Designing an antibody Fv against an ABM domain-containing protein from Bacilli

Target sequence: MIIVNAKFFIKDEKREEFLKDAAELIAASKQEAGCLAYDLYEAVLSENAFVMIENWASLEAIEKHNTNPLLLAFAQNISNYSLKKPELHIVEKGEK

Starting Fv, numbered sequentially along each chain: VH: QVQLVQSGAEVKKPGSSVKVSCKASGYTSILYRISWVRQAPGQGLEYLGIISPKTGNTNYNEKFKGRVTITADKSTSTAYMELSSLRSEDTAVYYCARSQLRGTPYGGALDVWGQGTMVTVSS VL: DVVMTQSPLSLPVTLGQPASISCRSSQSLDLDWYFPSLYWFQQRPGQSPRRLIYEDDKRDSGVPDRFSGSGSGTDFTLKISRVEAEDVGVYYCMQSSLYSLTFGQGTKLEIK

The predicted pose of the binder on its target:
């Protein structure tokens, strides 16, 4: 199992547009083969700081997800919503 | 420590092919990739392509697509780069380098380099 | 394709003085899902390249703190606060996404 955390730092005035586009991406991503979790969370003490928590069954599933048109469109728009560059962290469960 | 050890220097004739090996030792993760980069004498670095050894998935620099083939043997932790229809301008040192998807999506991009393999194409 | 343009291509520097190398991308590297990152490499004469800076401004283990990376968007800079004799070589910037890699032309640093 592979764990992906994508952190986003969103402009206050772009919050609703970001959440709308993220909801479309989440819905589509949950239907992908090998997607075990794909959910967005907000930091309780840092408004407009979000993390997408993704669990994938395999590297192959992630590589296919990276070609998803909704992901690509979301990525092209992310600079319009963001205060700064997102952070992505990928780990294999049990990696040392 | 992770090490990348490449095969020895080769001298080739125009029109032939060369296959360079790159053996990885040390910690191996499902999340690593092997890239191939070349450097002609007195020139800069030029990307050829990449492989995910666990999946076999590849991506190639469009300039070399059709002439370069990158493969991997999971049982020996070895990646291979084959360049066909060789020309004199393909004379270069060929490097393999590791990318590791750990901490960030590209957080290990080319963090470990092989020693290089000189390929000379001459008549 | 993303084109990476370095300046200067040749950089003679007096020992102990600062040096600065510029790298410009043809597209913004602030795009987020492909996660393009800016890297800096050093190649000493006769050696394989060595990574100095990853993810725009993070220094690799064992790289002296006189090396620093900065920048965002399309404009990036590698700085050496005090050039030492061992810093002679060619410096490359590189953008990297999941499957795309593009190098700058290189900057030859030499002691004058």

Every structure and binding effect here is predicted by computer rather than measured.

The first step is light-chain Leu31Glu in CDR-L1, where the leucine's contacts are unknown because the starting design cannot be placed reliably on the target. Where does this variant land relative to the start? On par, by prediction. Its placement is equally uncertain, so the start remains the running best.

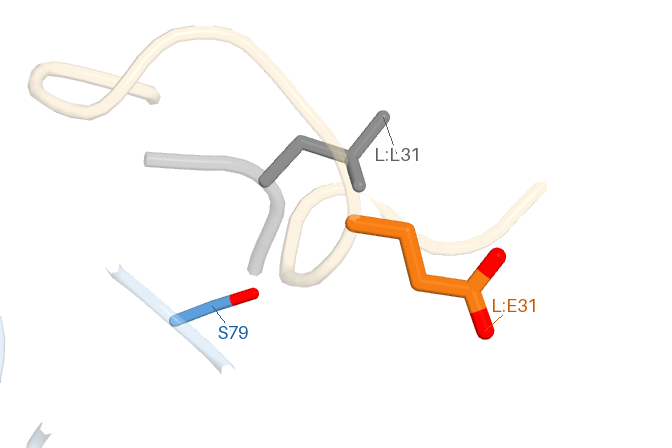
Light-chain Leu31Glu is shown with target Ser79, the old side chain in gray, the new one in orange and the target in blue. Dashes in these pictures mark polar contacts in a single prediction; the discussion ignores those that don't recur across predictions.

Heavy-chain Lys54 in CDR-H2 also has no assignable contacts. Does Lys54Glu make the binder–target association less stable? No, the predicted association becomes more stable, and the swap is kept. The Fv now has a definite placement, with the glutamate against target Leu59. Removing a positive charge may help, though this contact alone does not explain the gain.

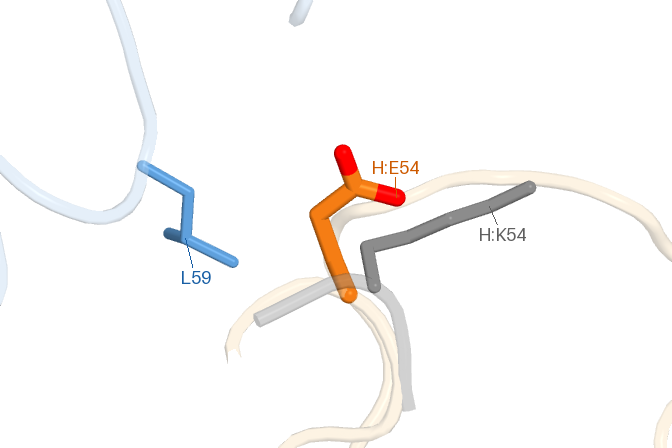
Heavy-chain Lys54Glu is shown with target Leu59.

Heavy-chain Thr55 rests against target Leu59, Glu60 and Glu63, hydrogen-bonding to the last, while light-chain Leu31 grazes target Ala75 and Ile78. Does pairing Thr55Arg with Leu31Ser affect binding? It doesn't appear to in the model, so neither is kept. The arginine forms salt bridges with both target glutamates, and the serine brushes target Ser79. However, heavy-chain Ser52 loses its hydrogen bond to target Glu63, and heavy-chain Arg102 nears the like-charged target Lys85, perhaps cancelling any benefit.

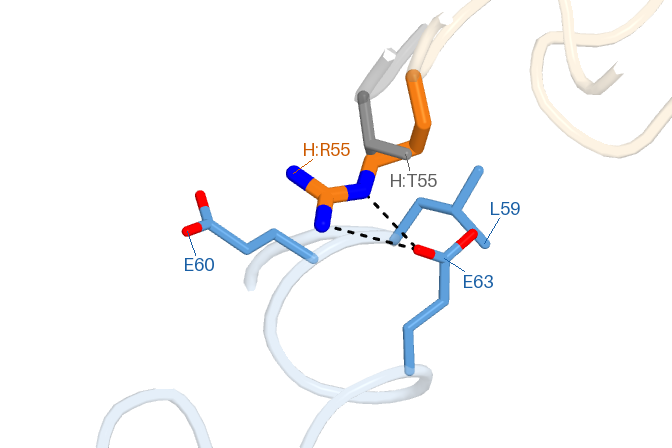
Heavy-chain Thr55Arg is shown with target Leu59, Glu60 and Glu63.

In the running best, heavy-chain Ser52 in CDR-H2 hydrogen-bonds to target Glu63. Ser52Asn: keep or toss? Toss; predicted binding worsens. The Fv no longer settles into a clear position, suggesting that the longer amide cannot stand in for a compact hydroxyl.

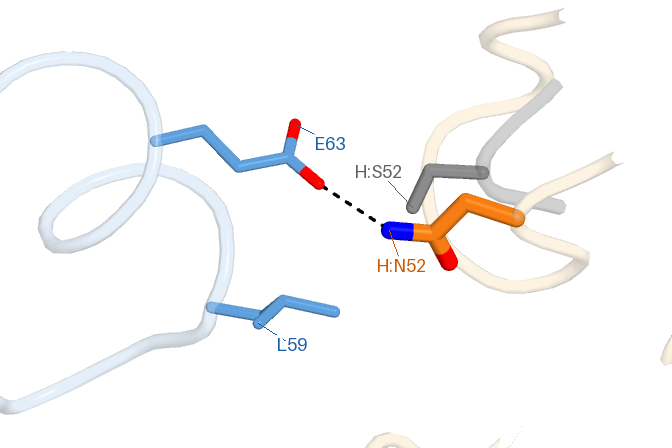
Heavy-chain Ser52Asn is shown with target Leu59 and Glu63.

Heavy-chain Ser52Leu replaces that same serine, while light-chain Asp56Asn replaces a CDR-L2 aspartate salt-bridged to target Lys85. What's the verdict on the pair? Unfavourable, with much weaker predicted binding and no dependable placement, so both are dropped. Leucine has no hydroxyl and asparagine no charge, and either loss could be responsible.

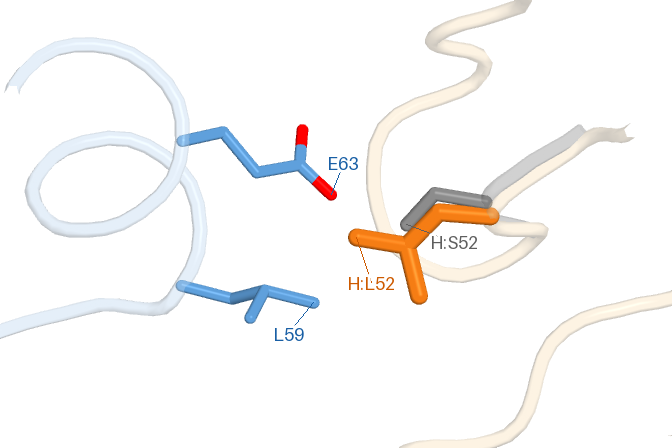
Heavy-chain Ser52Leu is shown with target Leu59 and Glu63.

Light-chain Asp32 lies against target Ala75 and Ile78, and light-chain Pro36 hydrogen-bonds through its backbone to target Lys85. Where does Asp32Phe with Pro36Tyr land relative to the running best? About level in the prediction, so neither is kept. The phenylalanine also reaches target Phe8, and the tyrosine preserves the backbone bond. Lost CDR-H2 packing against target Leu59 and Glu63 may offset the added aromatic contact.

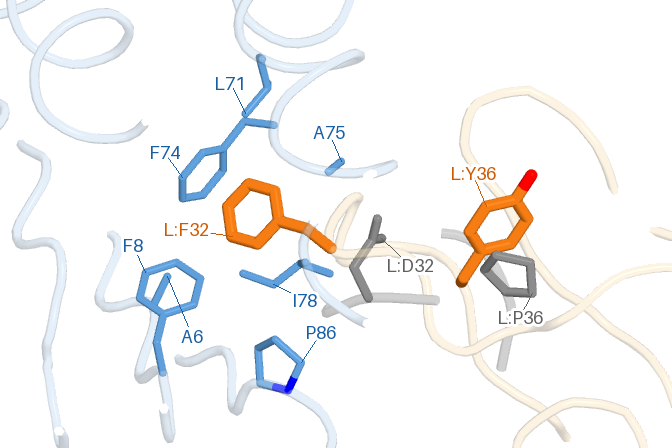
Light-chain Asp32Phe and Pro36Tyr are shown with target residues including Phe8, Ala75, Ile78 and Pro86.

Light-chain Phe35 sits on target Leu72 and Ala75, and light-chain Asp56 pairs with target Lys85. Does Phe35Lys with Asp56Asn make the association less stable? Yes, it is predicted to be far less stable, and both are discarded. No trustworthy structure emerges. Putting a charge on a nonpolar helix face and removing a salt bridge are both plausible costs, which this step cannot separate.

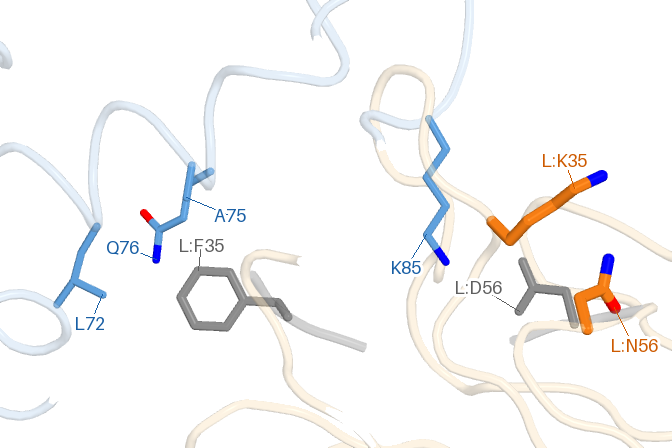
Light-chain Phe35Lys and Asp56Asn are shown with target Leu72, Ala75, Gln76 and Lys85.

Heavy-chain Ser52 bonds to target Glu63, and light-chain Tyr34 contacts target Asn66 and Leu71. Does Ser52Thr with Tyr34Phe affect binding? It seems to: computed binding improves, and both are carried forward. The threonine retains the hydrogen bond and adds packing against target Glu63, while the phenylalanine shifts to target Leu72. Snugger nonpolar contact may explain the gain, though this step credits neither swap alone.

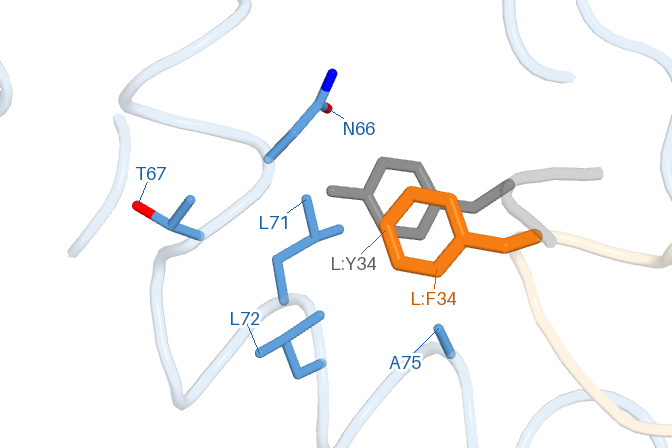
Light-chain Tyr34Phe is shown with target Asn66, Leu71, Leu72 and Ala75.

Heavy-chain Asn57 also hydrogen-bonds to target Glu63, and heavy-chain Gly103 in CDR-H3 skims the target strand from Leu88 to Val91. Asn57His with Gly103Lys: keep or toss? Toss; modelled binding worsens. The histidine only grazes target Glu63, and the lysine makes faint contact with target Leu88. The lost hydrogen bond, extra bulk beside the strand, or both may be to blame.

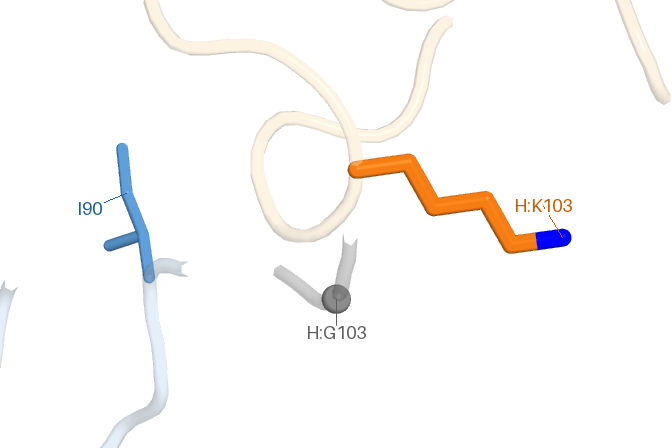
Heavy-chain Gly103Lys is shown with target Ile90.

Heavy-chain Pro105 leans on target Leu88, while light-chain Leu31 now just reaches target Ser79. What's the verdict on Pro105Asn with Leu31Asp? Favourable: predicted binding improves, and both join the running best. The asparagine hydrogen-bonds to the backbone of target Leu88 through its own backbone and its side chain, whereas the aspartate only brushes target Ala75, Gln76 and Ser79. Proline lacks a backbone NH, so better strand pairing is a plausible, though unisolated, cause.

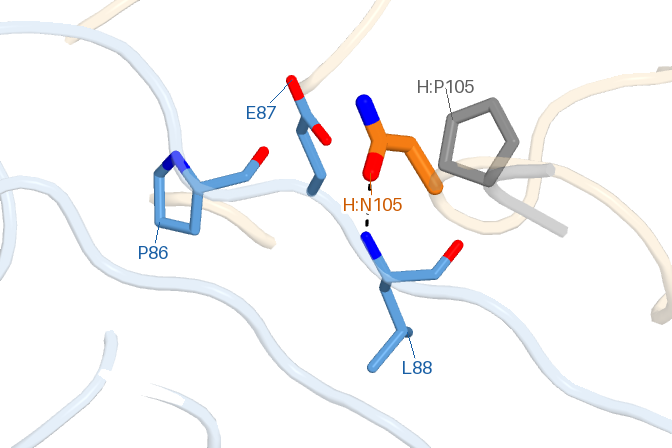
Heavy-chain Pro105Asn is shown with target Pro86, Glu87 and Leu88.

Light-chain Phe34 now lies against target Leu71, Leu72 and Ala75. Where does the reversal Phe34Tyr land relative to the running best? On par, as computed, so phenylalanine stays. The tyrosine gives up the leucines for a hydrogen bond to target Asn66, apparently an even trade. This hints that heavy-chain Ser52Thr drove the earlier paired gain, although the surrounding design has since changed.

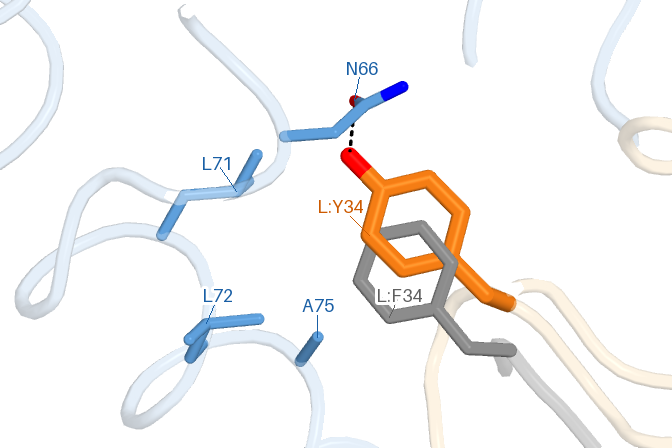
Light-chain Phe34Tyr is shown with target Asn66, Leu71, Leu72 and Ala75.

Heavy-chain Thr52 nestles against target Leu59 and Glu63 and hydrogen-bonds to the latter. Does Thr52Val make the association less stable? Yes, predicted stability falls sharply, so threonine stays. The valine makes only glancing contact with those residues, and heavy-chain Arg102 loses its salt bridge to target Glu95. Valine is nearly threonine's shape with a methyl in place of the hydroxyl, which points to the hydrogen bond as the important feature.

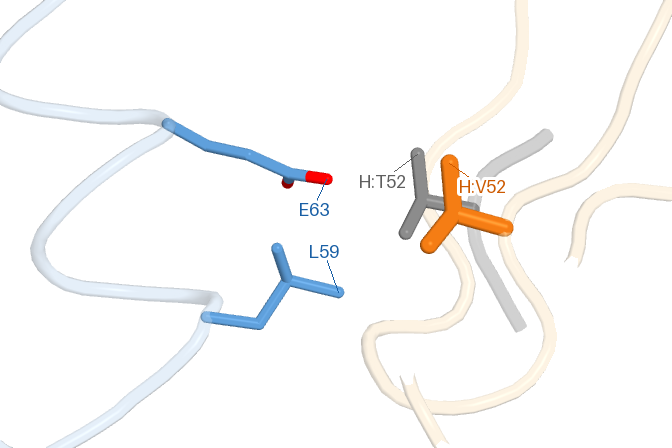
Heavy-chain Thr52Val is shown with target Leu59 and Glu63.

Heavy-chain Leu31 in CDR-H1 sits among target Ile2, Leu59, Ile90, Val91 and Glu92, and light-chain Tyr99 in CDR-L3 contacts target Leu72. Does Leu31Ile with Tyr99Ala affect binding? It seems to: modelled binding weakens greatly, and both are dropped. The isoleucine loses target Glu92, the alanine makes no lasting contact, and light-chain Asp30 loses its salt bridge to target Lys85. Either the altered branching or the missing ring could unsettle the interface.

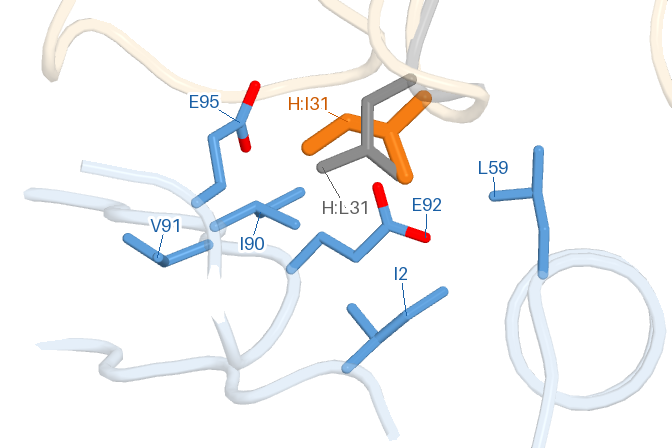
Heavy-chain Leu31Ile is shown with target Ile2, Leu59, Ile90, Val91 and Glu92.

Light-chain Asp31 and Asp32 lightly touch the target helix between Ala75 and Ser79. Asp31Thr with Asp32Tyr: keep or toss? Either, as predicted binding is about the same; the running best retains its aspartates. The threonine grazes target Ser79 and the tyrosine finds no steady partner. Neighbouring light-chain residues lose some packing, but these two positions seem peripheral enough to tolerate varied chemistry.

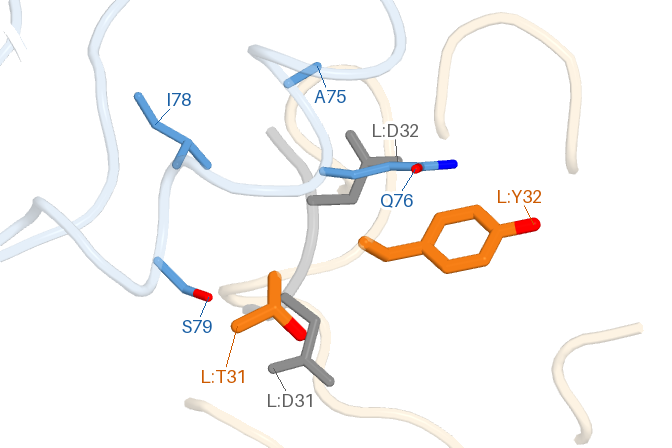
Light-chain Asp31Thr and Asp32Tyr are shown with target Ala75, Gln76, Ile78 and Ser79.

Heavy-chain Thr55 still contacts target Leu59, Glu60 and Glu63, and heavy-chain Gly103 now shares a backbone hydrogen bond with target Ile90. What's the verdict on Thr55Arg with Gly103Thr? Unfavourable, with far weaker predicted binding and no reliable placement, so neither is kept. Because the arginine was tolerated in an earlier pair, suspicion falls on Gly103Thr, whose branched side chain may crowd the strand or restrict the loop.

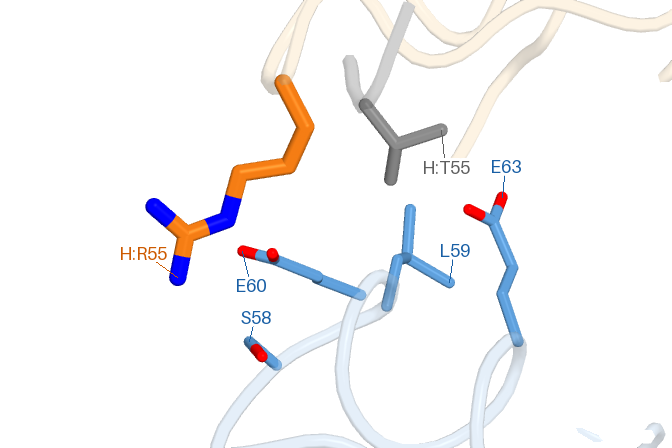
Heavy-chain Thr55Arg is shown with target Ser58, Leu59, Glu60 and Glu63.

Light-chain Pro36 in CDR-L1 still bonds through its backbone to target Lys85. Where does Pro36Ser land relative to the running best? Above it, by prediction, and the swap is kept. The backbone bond persists while the loop rearranges: light-chain Trp33 leaves target Ala6 and Phe8 for Ser79 and Ser82, and light-chain Asp30 trades its salt bridge with target Lys85 for a backbone hydrogen bond to target Ser79. A small, flexible residue may let the loop settle better, since bulky tyrosine here brought no gain in an earlier pair.

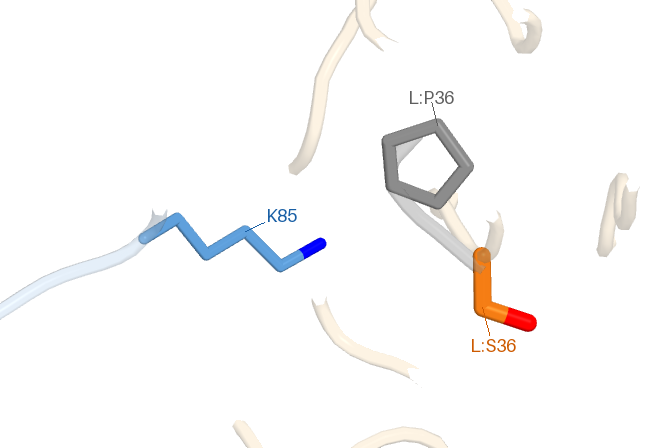
Light-chain Pro36Ser is shown with target Lys85.

That variant is the overall best and is predicted to bind far better than the start. It carries heavy-chain Ser52Thr, Lys54Glu and Pro105Asn, with light-chain Leu31Asp, Tyr34Phe and Pro36Ser.

Final sequence: VH: QVQLVQSGAEVKKPGSSVKVSCKASGYTSILYRISWVRQAPGQGLEYLGIITPETGNTNYNEKFKGRVTITADKSTSTAYMELSSLRSEDTAVYYCARSQLRGTNYGGALDVWGQGTMVTVSS VL: DVVMTQSPLSLPVTLGQPASISCRSSQSLDDDWFFSSLYWFQQRPGQSPRRLIYEDDKRDSGVPDRFSGSGSGTDFTLKISRVEAEDVGVYYCMQSSLYSLTFGQGTKLEIK

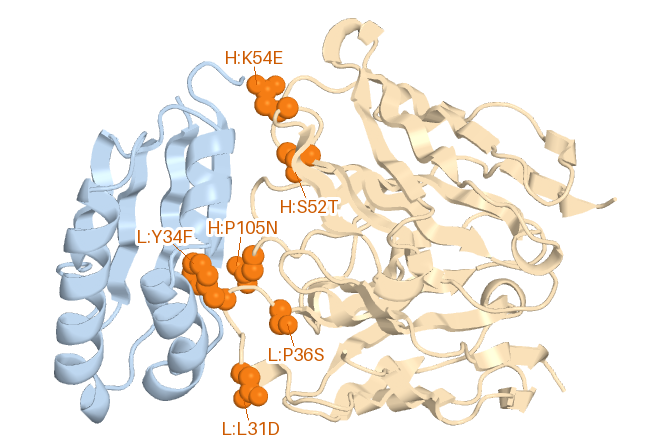
The final complex is shown with the target in pale blue, the binder in pale orange and the side chains that differ from the start as orange spheres.

On the heavy chain, the predictions favor hydrogen bonds to target Glu63 from Thr55, Asn57 and especially a small hydroxyl-bearing residue at 52. Nearby, they prefer glutamate to lysine at 54, and Leu31 covers target Ile2, Leu59 and Ile90. Along the target strand around Leu88, they favor a CDR-H3 able to pair with the backbone, with glycine at 103 and asparagine at 105.

On the light chain, they favor aromatics at 33 to 35 over the nonpolar surface around target Phe8, Leu71, Ala75 and Pro86, serine at 36, and aspartate at 56 facing target Lys85. Light-chain positions 31 and 32 appear permissive.

The clearest thing to avoid is losing the hydroxyl at heavy-chain 52. On evidence from paired swaps only, the predictions also disfavor replacing heavy-chain Leu31, Asn57 or Gly103, putting a charge at light-chain 35, neutralising light-chain Asp56 or trimming light-chain Tyr99.